# Fitting an Antibody Fv to the Archaeal Protein APE_0276a

## The target and its site

The target was the UPF0175 protein APE_0276a, from an archaeon; the sequence used may be only one domain of it. The binder was an antibody Fv, a heavy and a light variable domain. All structures and binding outcomes described here came from a prediction model, not from experiment.

Target: MAGIGSRRIVIEVPEGLRVPPGELEKRLRIELALRLYEKGIASLGQARKIAGLSKWDFLELLAREGIPLHYSEEELKEDLEVAKKLAEK

Starting binder: VH: EVKLVESGGGLVKPGGSLKLSCAASGFKFKTYRMSWIRQTPEKRLEWVATIGPEEFLKYYPDSVKGRFTISKDNARNTLYLQMSSLRSGDTALYYCTRFPSIFTNESVWGQGTTVTVSS VL: DVLMTQTPLSLPVSLGDQASISCRSSQSLPKYNGEYYLEWYLQKPGQSPKLLIYKASNRASGVPDRFSGSGSGTDFTLKISRVEAEDLGVYYCFQYSDSSLTFGSGTKLEIK

Folding the sequences together gives this model.
């Protein structure tokens, strides 16, 4: 019962990609996470999990790449509910 | 050369306010998280505040929450700490810091600026 | 909050001795890409803390190979194989996570 809510995908890549040896998987995780987040396909939490980064490291990565921090519909809804409860106190 | 220089410390009465500044140079300031760490007279190191690359991303321990505000001016490469409702327990040497992250294995600390809260 | 307990608080040594400093967290530290975000710092009198070890076991630039870090989960260790005069001072462990940054209480390495 490993990995609740995750899938494994195997992708064959051609030899000769221009990345240092041993860096391919890390590079692909980073690029995939960035693109999925930028396109709104992945939430912040999902994207940083794909990248294997802490929240802070992923936020620095987004800032370096010029990708604006944004919310999914679910993240925005949760933030709004928390804010409403604090304001009703 | 990556450099952090704190200023604005001083002697303050309990209940008073003080604003610390940290001038940063030698790196792309706006893309890094930045923190304030303080060292008490007993030499304990305590986290005070962290601000993310985005200026609205601010985090505090409970001990200062509601009393201290971290901020930064990315155009001026300057980090701030606004302190209010100061107590004797806030007496410390305050450091501006940039810890290791995805883009650096360096830990950069300034020389610190002293805040003394005394009647 | 994650508490970091350092032992010993004071470690008297003779120059050339081996030294070992322990840091224990109140809960398992998180891992990111198989690495713990745990650091070791040395603070000499009148100076700011200087990074010795990052990600539990990697020496920072310019740190001699007599320093080594190890550990996992809740238990982490800094070892100095042959203590030199320049190694004297206060050592701190430090963890950071998504929600908190916590230092150990410090270990003073001093001459017997």
């Amino acid at each position: 019962m490993a990995g609740i809510g995750s899938r494994r995908i195997v992708i064959e890549v051609p030899e000769g990609l221009r990345v240092p040896p041993g860096e391919l998987e890390k590079r692909l995780r980073i690029e995939l996470a960035l693109r999925l987040y930028e396109k709104g396909i992945a939430s912040l939490g999902q994207a940083r999990k794909i990248a294997g980064l802490s929240k802070w490291d992923f936020l620095e990565l987004l800032a370096r790449e010029g990708i604006p921090l944004h919310y999914s519909e679910e993240e925005l809804k949760e933030d709004l509910e928390v804010a409403k409860k604090l304001a009703e106190k | 050369e990556v450099k952090l220089v704190e200023s604005g410390g001083g002697l303050v009465k309990p209940g008073g306010s003080l604003k610390l500044s940290c001038a940063a140079s030698g790196f792309k300031f706006k893309t890094y998280r930045m923190s304030w760490i303080r060292q008490t007279p007993e030499k304990r190191l305590e986290w005070v505040a962290t601000i993310g690359p985005e200026e609205f991303l601010k985090y505090y321990p409970d001990s200062v929450k509601g009393r201290f505000t971290i901020s930064k001016d990315n155009a001026r490469n300057t980090l701030y700490l606004q302190m209010s409702s100061l107590r004797s327990g806030d007496t410390a040497l305050y450091y501006c810091t940039r810890f290791p992250s995805i883009f650096t294995n360096e830990s950069v600390w300034g020389q610190g600026t002293t805040v003394t809260v005394s009647s | 909050d994650v508490l970091m307990t350092q032992t010993p608080l004071s470690l008297p040594v003779s120059l050339g001795d081996q030294a070992s400093i322990s840091c224990r967290s109140s809960q398992s530290l998180p891992k990111y890409n198989g690495e713990y975000y745990l650091e070791w710092y040395l603070q000499k009198p009148g100076q700011s803390p200087k990074l010795l070890i990052y990600k539990a076991s990697n020496r920072a630039s310019g740190v001699p190979d007599r320093f080594s870090g190890s550990g996992s989960g809740t238990d982490f260790t800094l070892k100095i194989s042959r203590v030199e005069a320049e190694d004297l001072g206060v050592y701190y462990c430090f963890q950071y996570s998504d929600s908190s940054l916590t230092f150990g209480s410090g270990t003073k390495l001093e001459i017997k």

Prefixes H: and L: mark the binder's heavy and light chains, numbered sequentially; residues without a prefix belong to the target. The site was mostly helical, with a loop at Gly52 to Ser54 and another at Leu69. It mixed greasy residues (Leu53, Trp56, Leu59, Leu61, Ala63) with charged ones: Lys26, Arg48, Lys55 and Arg64 positive, Asp57 and Glu60 negative.

In the starting model the heavy chain covered Trp56 through Leu69, while the light chain covered Leu53, Ser54 and Asp57 and reached Arg48 through L:Asp98. Each variant below was built on the template, meaning the best design so far.

## The heavy-chain edge at Glu60, Ala63 and Arg64

One mutation was made in the first heavy loop: H:threonine 31 to phenylalanine. It was predicted to be tolerated, with binding about level, and the template was kept. Threonine had touched Ala63 and Arg64 and hydrogen-bonded to Arg64. Phenylalanine kept the packing but lost the hydrogen bond, perhaps an even trade.

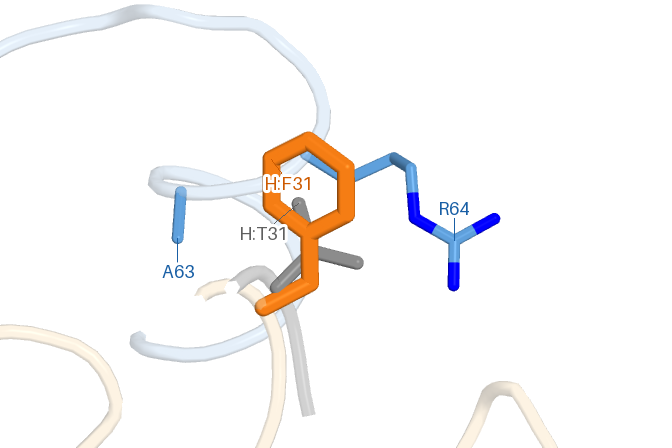
H:threonine 31 to phenylalanine beside target Ala63 and Arg64, with the old side chain gray, the new one orange and the target blue. Each close-up shows one of several predicted models, with close polar atoms joined by dashes; some don't hold up in repeat predictions, and the text doesn't count them.

The next variant paired H:threonine 31 to isoleucine with H:phenylalanine 103 to leucine, in the third heavy loop. Together they were predicted to be advantageous, and both entered the template. Isoleucine still packed on Ala63 and Arg64; leucine kept Glu60 and Arg64 but gave up Leu61. The contacts did not explain the gain, and neither mutation could be credited alone.

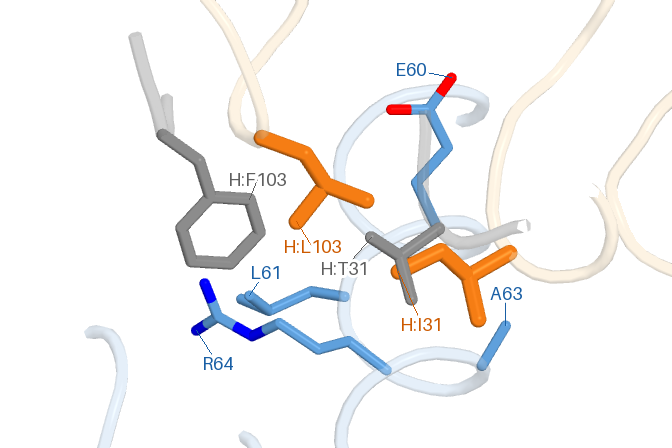
H:threonine 31 to isoleucine and H:phenylalanine 103 to leucine, near target Glu60, Leu61, Ala63 and Arg64.

H:leucine 103 to arginine was then tested by itself. It was predicted to be severely damaging, so leucine stayed. The model could not settle on a placement for the binder, leaving no new contacts to read. A likely reason is that arginine put a positive charge where leucine had packed against Arg64, itself positive.

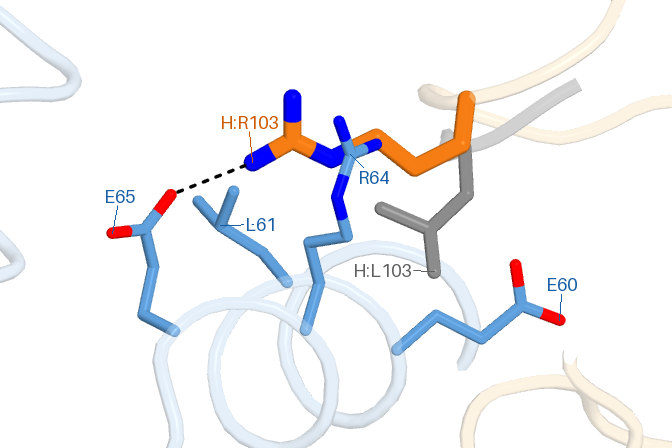
H:leucine 103 to arginine, near target Glu60, Leu61, Arg64 and Glu65.

Another variant joined H:isoleucine 102 to methionine with H:leucine 103 to tyrosine. It was expected to be a weaker binder than the template, which was left alone. Yet methionine added packing on Leu53 while keeping Asp57, and tyrosine regained Leu61 beside Glu60 and Arg64. The contacts gave no reason for the loss, nor did they show which mutation was responsible.

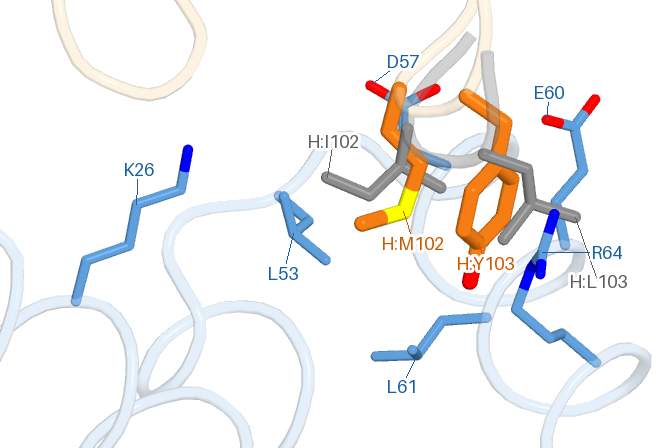
H:isoleucine 102 to methionine and H:leucine 103 to tyrosine, near target Lys26, Leu53, Asp57, Glu60, Leu61 and Arg64.

## The first and third loops of both chains

Three mutations came next: H:tyrosine 32 to asparagine, H:isoleucine 102 to histidine and L:serine 99 to glycine. The set was predicted to diminish binding greatly and was dropped. In the template, H:Ile102 packed on Asp57, H:Tyr32 only grazed Glu60, and L:Ser99 had no steady contact. The variant had no reliable placement. Losing the greasy isoleucine may have contributed, but the three changes were never separated.

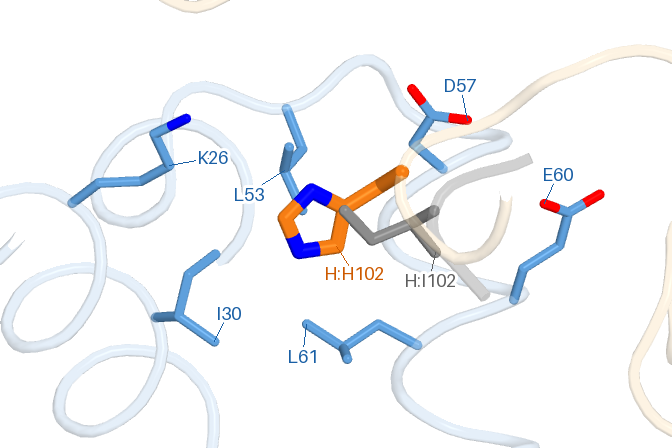
H:isoleucine 102 to histidine, near target Lys26, Ile30, Leu53, Asp57, Glu60 and Leu61.

The following variant combined H:tyrosine 32 to phenylalanine, L:asparagine 33 to glutamine and L:tyrosine 96 to lysine. It was predicted to bind more tightly, and all three mutations were carried forward. The clearest change was at L:33, in the first light loop: asparagine had packed on Gly52, whereas the longer glutamine reached Lys26 and Leu53 and still hydrogen-bonded to the backbone of Ala51. H:Phe32 still only brushed Glu60, and L:Lys96 had no steady contact. Glutamine's extra reach may have helped, though the gain belonged to the set.

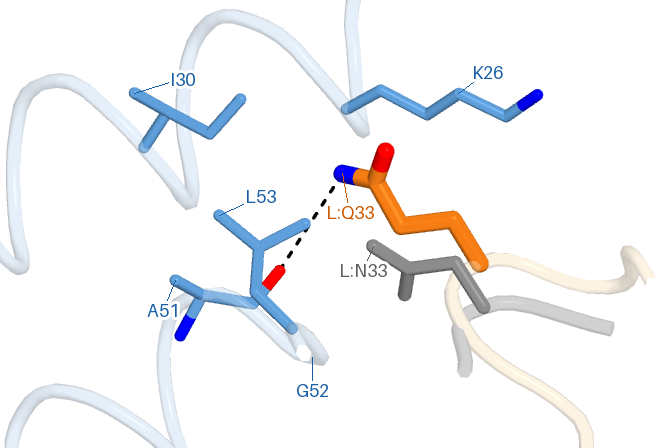
L:asparagine 33 to glutamine, near target Lys26, Ile30, Ala51, Gly52 and Leu53.

## The second heavy loop and light-chain residue 98

H:proline 53 to phenylalanine was tried with L:aspartate 98 to leucine. The pair was predicted to be severely damaging, and the template stood. Proline had packed on Leu59, Glu60 and Ala63; aspartate had formed a salt bridge with Arg48 and hydrogen-bonded to the backbone of Lys55. The model found no dependable placement for the variant. Leucine cannot replace aspartate's charge, a plausible cause, but the phenylalanine was a second suspect.

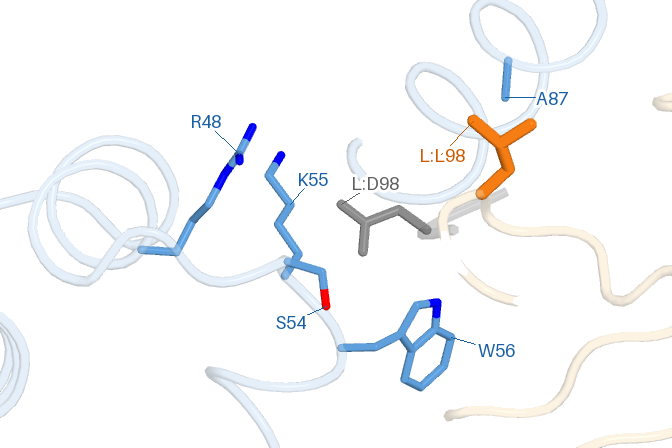
L:aspartate 98 to leucine, near target Arg48, Ser54, Lys55, Trp56 and Ala87.

Next came H:isoleucine 31 to threonine, H:phenylalanine 56 to tryptophan and L:tyrosine 32 to glycine. This variant came out behind in the prediction and was not adopted. Tryptophan kept Leu69 and added Tyr71 and Asp79, and L:Glu35 gained a salt bridge with Lys26. Glycine, however, has no side chain, and the packing of L:Tyr32 on Leu53 and Ser54 shrank to a light touch. That loss may have outweighed the gains, though no single mutation was isolated.

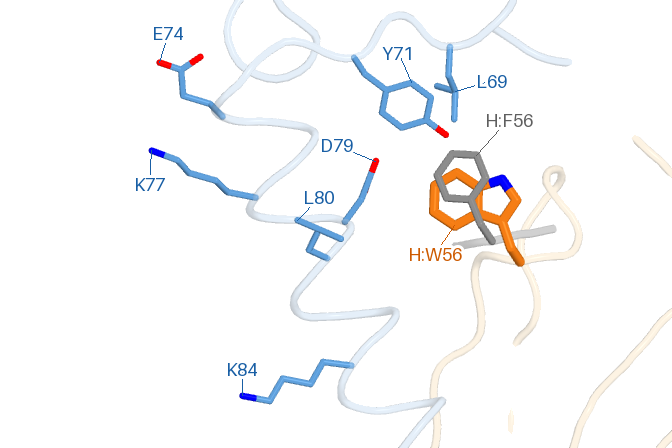
H:phenylalanine 56 to tryptophan, near target Leu69, Tyr71, Glu74, Lys77, Asp79, Leu80 and Lys84.

A further variant held H:phenylalanine 56 to valine and H:leucine 103 to alanine. It was predicted to bind more weakly, and neither mutation was kept. Valine lost the packing on Leu69 and only grazed Leu76; alanine made faint contact with Glu60 and Arg64, where leucine had packed. H:Arg33 recovered a salt bridge with Glu60, but this did not rescue the prediction. Two smaller side chains probably left less greasy surface buried.

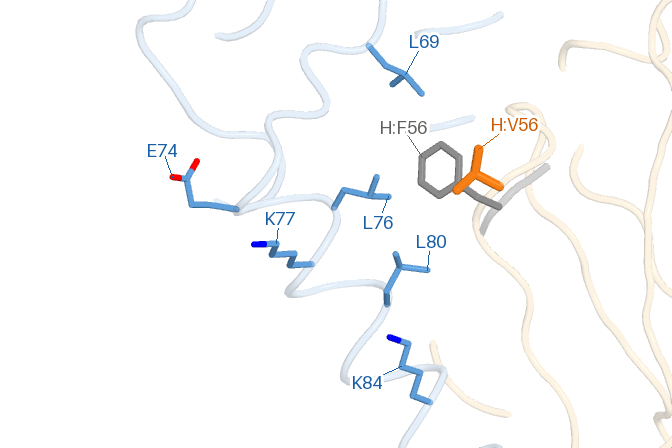
H:phenylalanine 56 to valine, near target Leu69, Glu74, Leu76, Lys77, Leu80 and Lys84.

L:aspartate 98 to serine was examined as a lone mutation in the third light loop. It was predicted to be highly damaging, so aspartate remained. Serine is polar but uncharged and cannot form the salt bridge with Arg48. That loss is the likeliest reason the model no longer placed the binder with confidence, and it would also fit the earlier leucine variant.

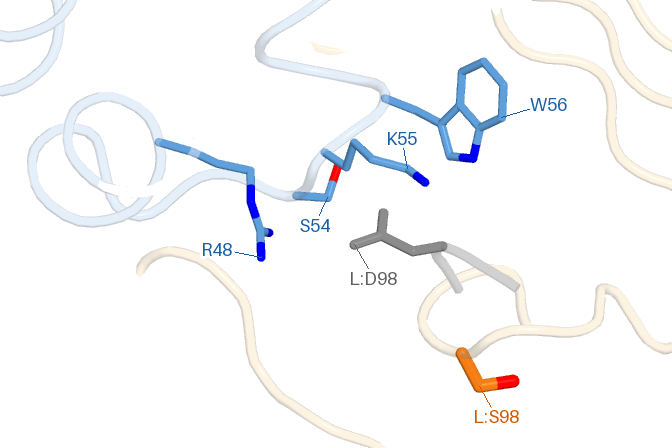
L:aspartate 98 to serine, laid onto the earlier design's pose, near target Arg48, Ser54, Lys55 and Trp56.

## Heavy-chain residue 33, facing Trp56 and Glu60

H:arginine 33 to histidine was a single mutation in the first heavy loop. It was predicted to boost binding, and histidine joined the template. Arginine had packed on Trp56, with its backbone hydrogen-bonded to Glu60. Histidine kept both contacts, added packing on Leu59 and Glu60, and gained a side-chain hydrogen bond to Glu60. A compact, aromatic and polar side chain seems to suit a spot where a tryptophan adjoins an acid.

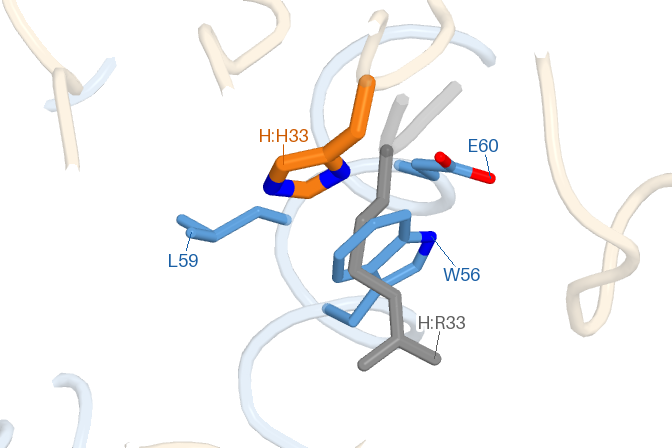
H:arginine 33 to histidine, near target Trp56, Leu59 and Glu60.

The same position was then changed by H:histidine 33 to glutamine. This was predicted to be damaging, and histidine stayed. Glutamine gained a hydrogen bond to the backbone of Trp56 and still packed on Trp56 and Glu60, but it lost Leu59 and the side-chain hydrogen bond to Glu60, and the pose shifted. Glutamine is polar but not aromatic, which may make it a poorer partner for Trp56.

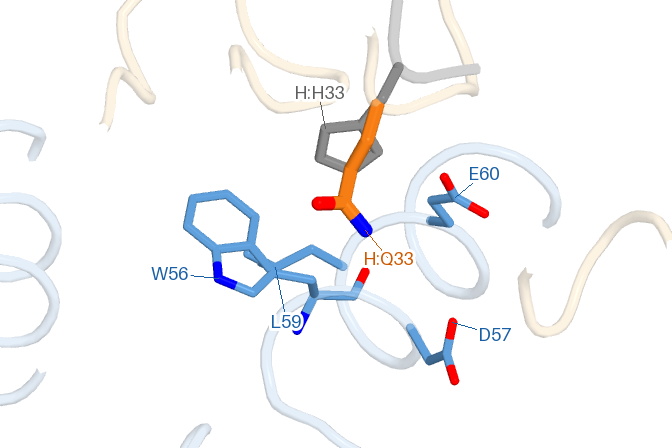
H:histidine 33 to glutamine, near target Trp56, Asp57, Leu59 and Glu60.

Three mutations followed together: H:phenylalanine 32 to tyrosine, H:histidine 33 to arginine and L:lysine 96 to glutamate. The variant was expected to be a weaker binder, and the template was unchanged. Arginine made a salt bridge with Glu60 but lost the packing on Leu59. L:Glu96 only skimmed Trp56, on which lysine had packed. Tyrosine, like phenylalanine, barely met Glu60. The result agreed with the earlier preference for histidine over arginine, but did not isolate it.

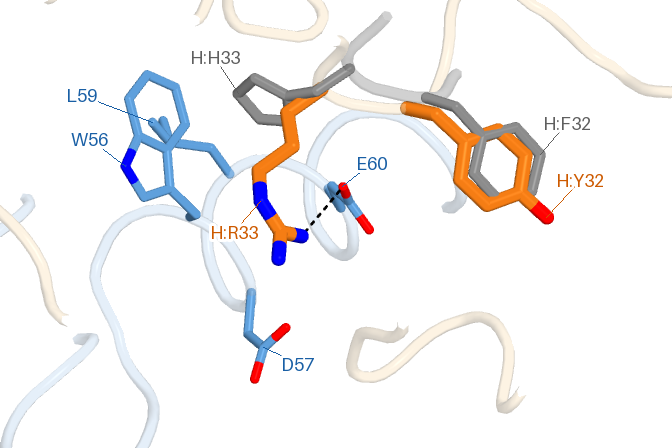
H:histidine 33 to arginine and H:phenylalanine 32 to tyrosine, near target Trp56, Asp57, Leu59 and Glu60.

## The light-chain side and the Leu69 edge

One variant brought together H:glutamate 54 to aspartate, L:tyrosine 37 to leucine and L:leucine 101 to isoleucine. The combination was predicted to be tolerated, roughly matching the template, and was not carried forward. Shorter aspartate lost its firm packing on Leu69. L:Leu37 lost tyrosine's hydrogen bond to Asp57 and touched it only lightly, while L:Ile101 still packed on Trp56. The hydrogen bond at L:37 therefore looked dispensable, at least in this company.

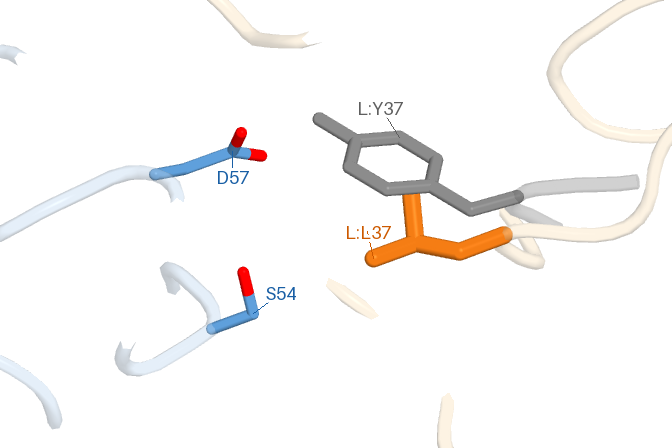
L:tyrosine 37 to leucine, near target Ser54 and Asp57.

L:tyrosine 37 to arginine was made alone. It was predicted to weaken binding severely, and tyrosine was retained. The contact with Asp57 disappeared, and the binder took up a different pose in which arginine formed a salt bridge with Glu75. The new positive charge may have favored that alternative, at the expense of the original site.

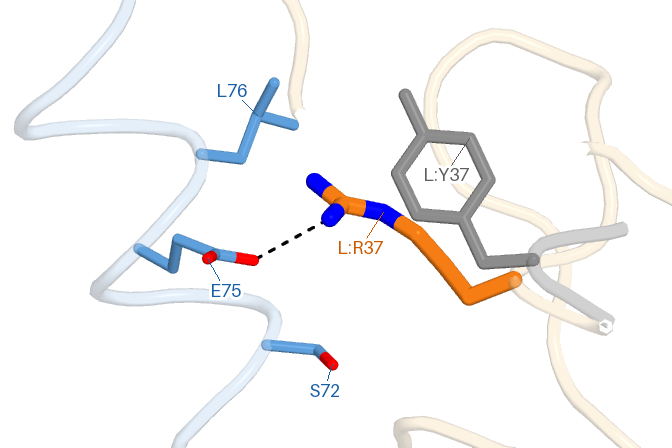
L:tyrosine 37 to arginine near target Ser72, Glu75 and Leu76, with the old binder laid onto the new pose.

Another pair in the second heavy loop was H:proline 53 to phenylalanine with H:phenylalanine 56 to leucine. It fell far behind in the prediction, and both original residues stayed. H:Phe53 packed on Leu59, Ala63 and Leu69 but lost Glu60, while H:Leu56 left Leu69 for Tyr71. With greasy contacts still present, the contact list did not account for so large a drop, and the two mutations could not be told apart.

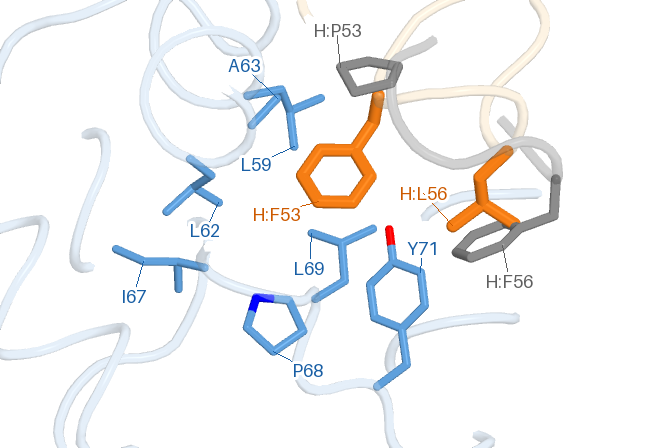
H:proline 53 to phenylalanine and H:phenylalanine 56 to leucine, near target Leu59, Leu62, Ala63, Ile67, Pro68, Leu69 and Tyr71.

L:leucine 101 to methionine was a single mutation in the third light loop. It was predicted to be neutral, about equal to the template, and leucine was kept. Both side chains packed on Trp56. They are similarly greasy, which probably explains the small effect.

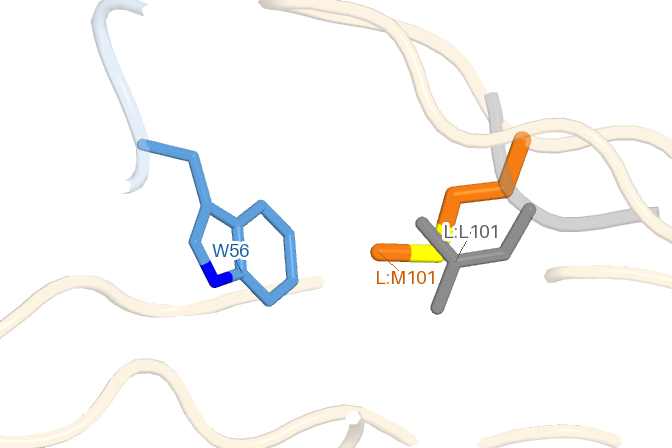
L:leucine 101 to methionine, near target Trp56.

## The resulting design

The best design overall was the template with histidine at H:33. Relative to the start it carried H:Ile31, H:Phe32, H:His33, H:Leu103, L:Gln33 and L:Lys96. It was predicted to bind far more tightly than the starting design, with a confidently modelled interface.

Best design: VH: EVKLVESGGGLVKPGGSLKLSCAASGFKFKIFHMSWIRQTPEKRLEWVATIGPEEFLKYYPDSVKGRFTISKDNARNTLYLQMSSLRSGDTALYYCTRFPSILTNESVWGQGTTVTVSS VL: DVLMTQTPLSLPVSLGDQASISCRSSQSLPKYQGEYYLEWYLQKPGQSPKLLIYKASNRASGVPDRFSGSGSGTDFTLKISRVEAEDLGVYYCFQKSDSSLTFGSGTKLEIK

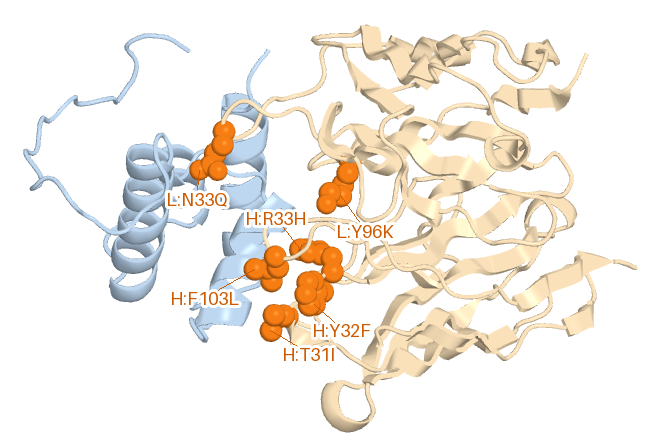
The whole complex, with the target pale blue, the binder pale orange and the side chains that differ from the start shown as orange spheres.

## What this target wants from a binder

The clearest lessons come from single mutations. At H:33, over Trp56 and Glu60, the predictions favor histidine over both arginine and glutamine. At L:98 they favor aspartate, which pairs with Arg48; serine was heavily penalized, and leucine failed in a pair. At H:103, beside Glu60 and Arg64, they favor a mid-sized greasy residue and argue strongly against arginine. Tyrosine and alanine there appeared only in weaker combinations. At L:37, arginine is best avoided, whereas leucine was tolerated in company.

Other preferences are less certain. Keeping H:Pro53 and H:Phe56 near Leu59, Ala63 and Leu69 is the safer choice, since every variant that changed them was predicted to be worse, though always alongside other mutations. The same holds for H:Ile102 near Asp57. H:31 seems flexible: phenylalanine matched threonine, and isoleucine arrived with a second change. L:Gln33, L:Lys96 and H:Phe32 were favored only as a set. L:101 needs a greasy side chain against Trp56, and methionine served about as well as leucine.

Finally, extra contacts were a poor guide on their own. Several variants gained packing or a salt bridge and were still predicted to bind more weakly. The predictions favor keeping the aspartate pairing with Arg48 and the snug cover over Trp56 before reaching for new contacts at the edge.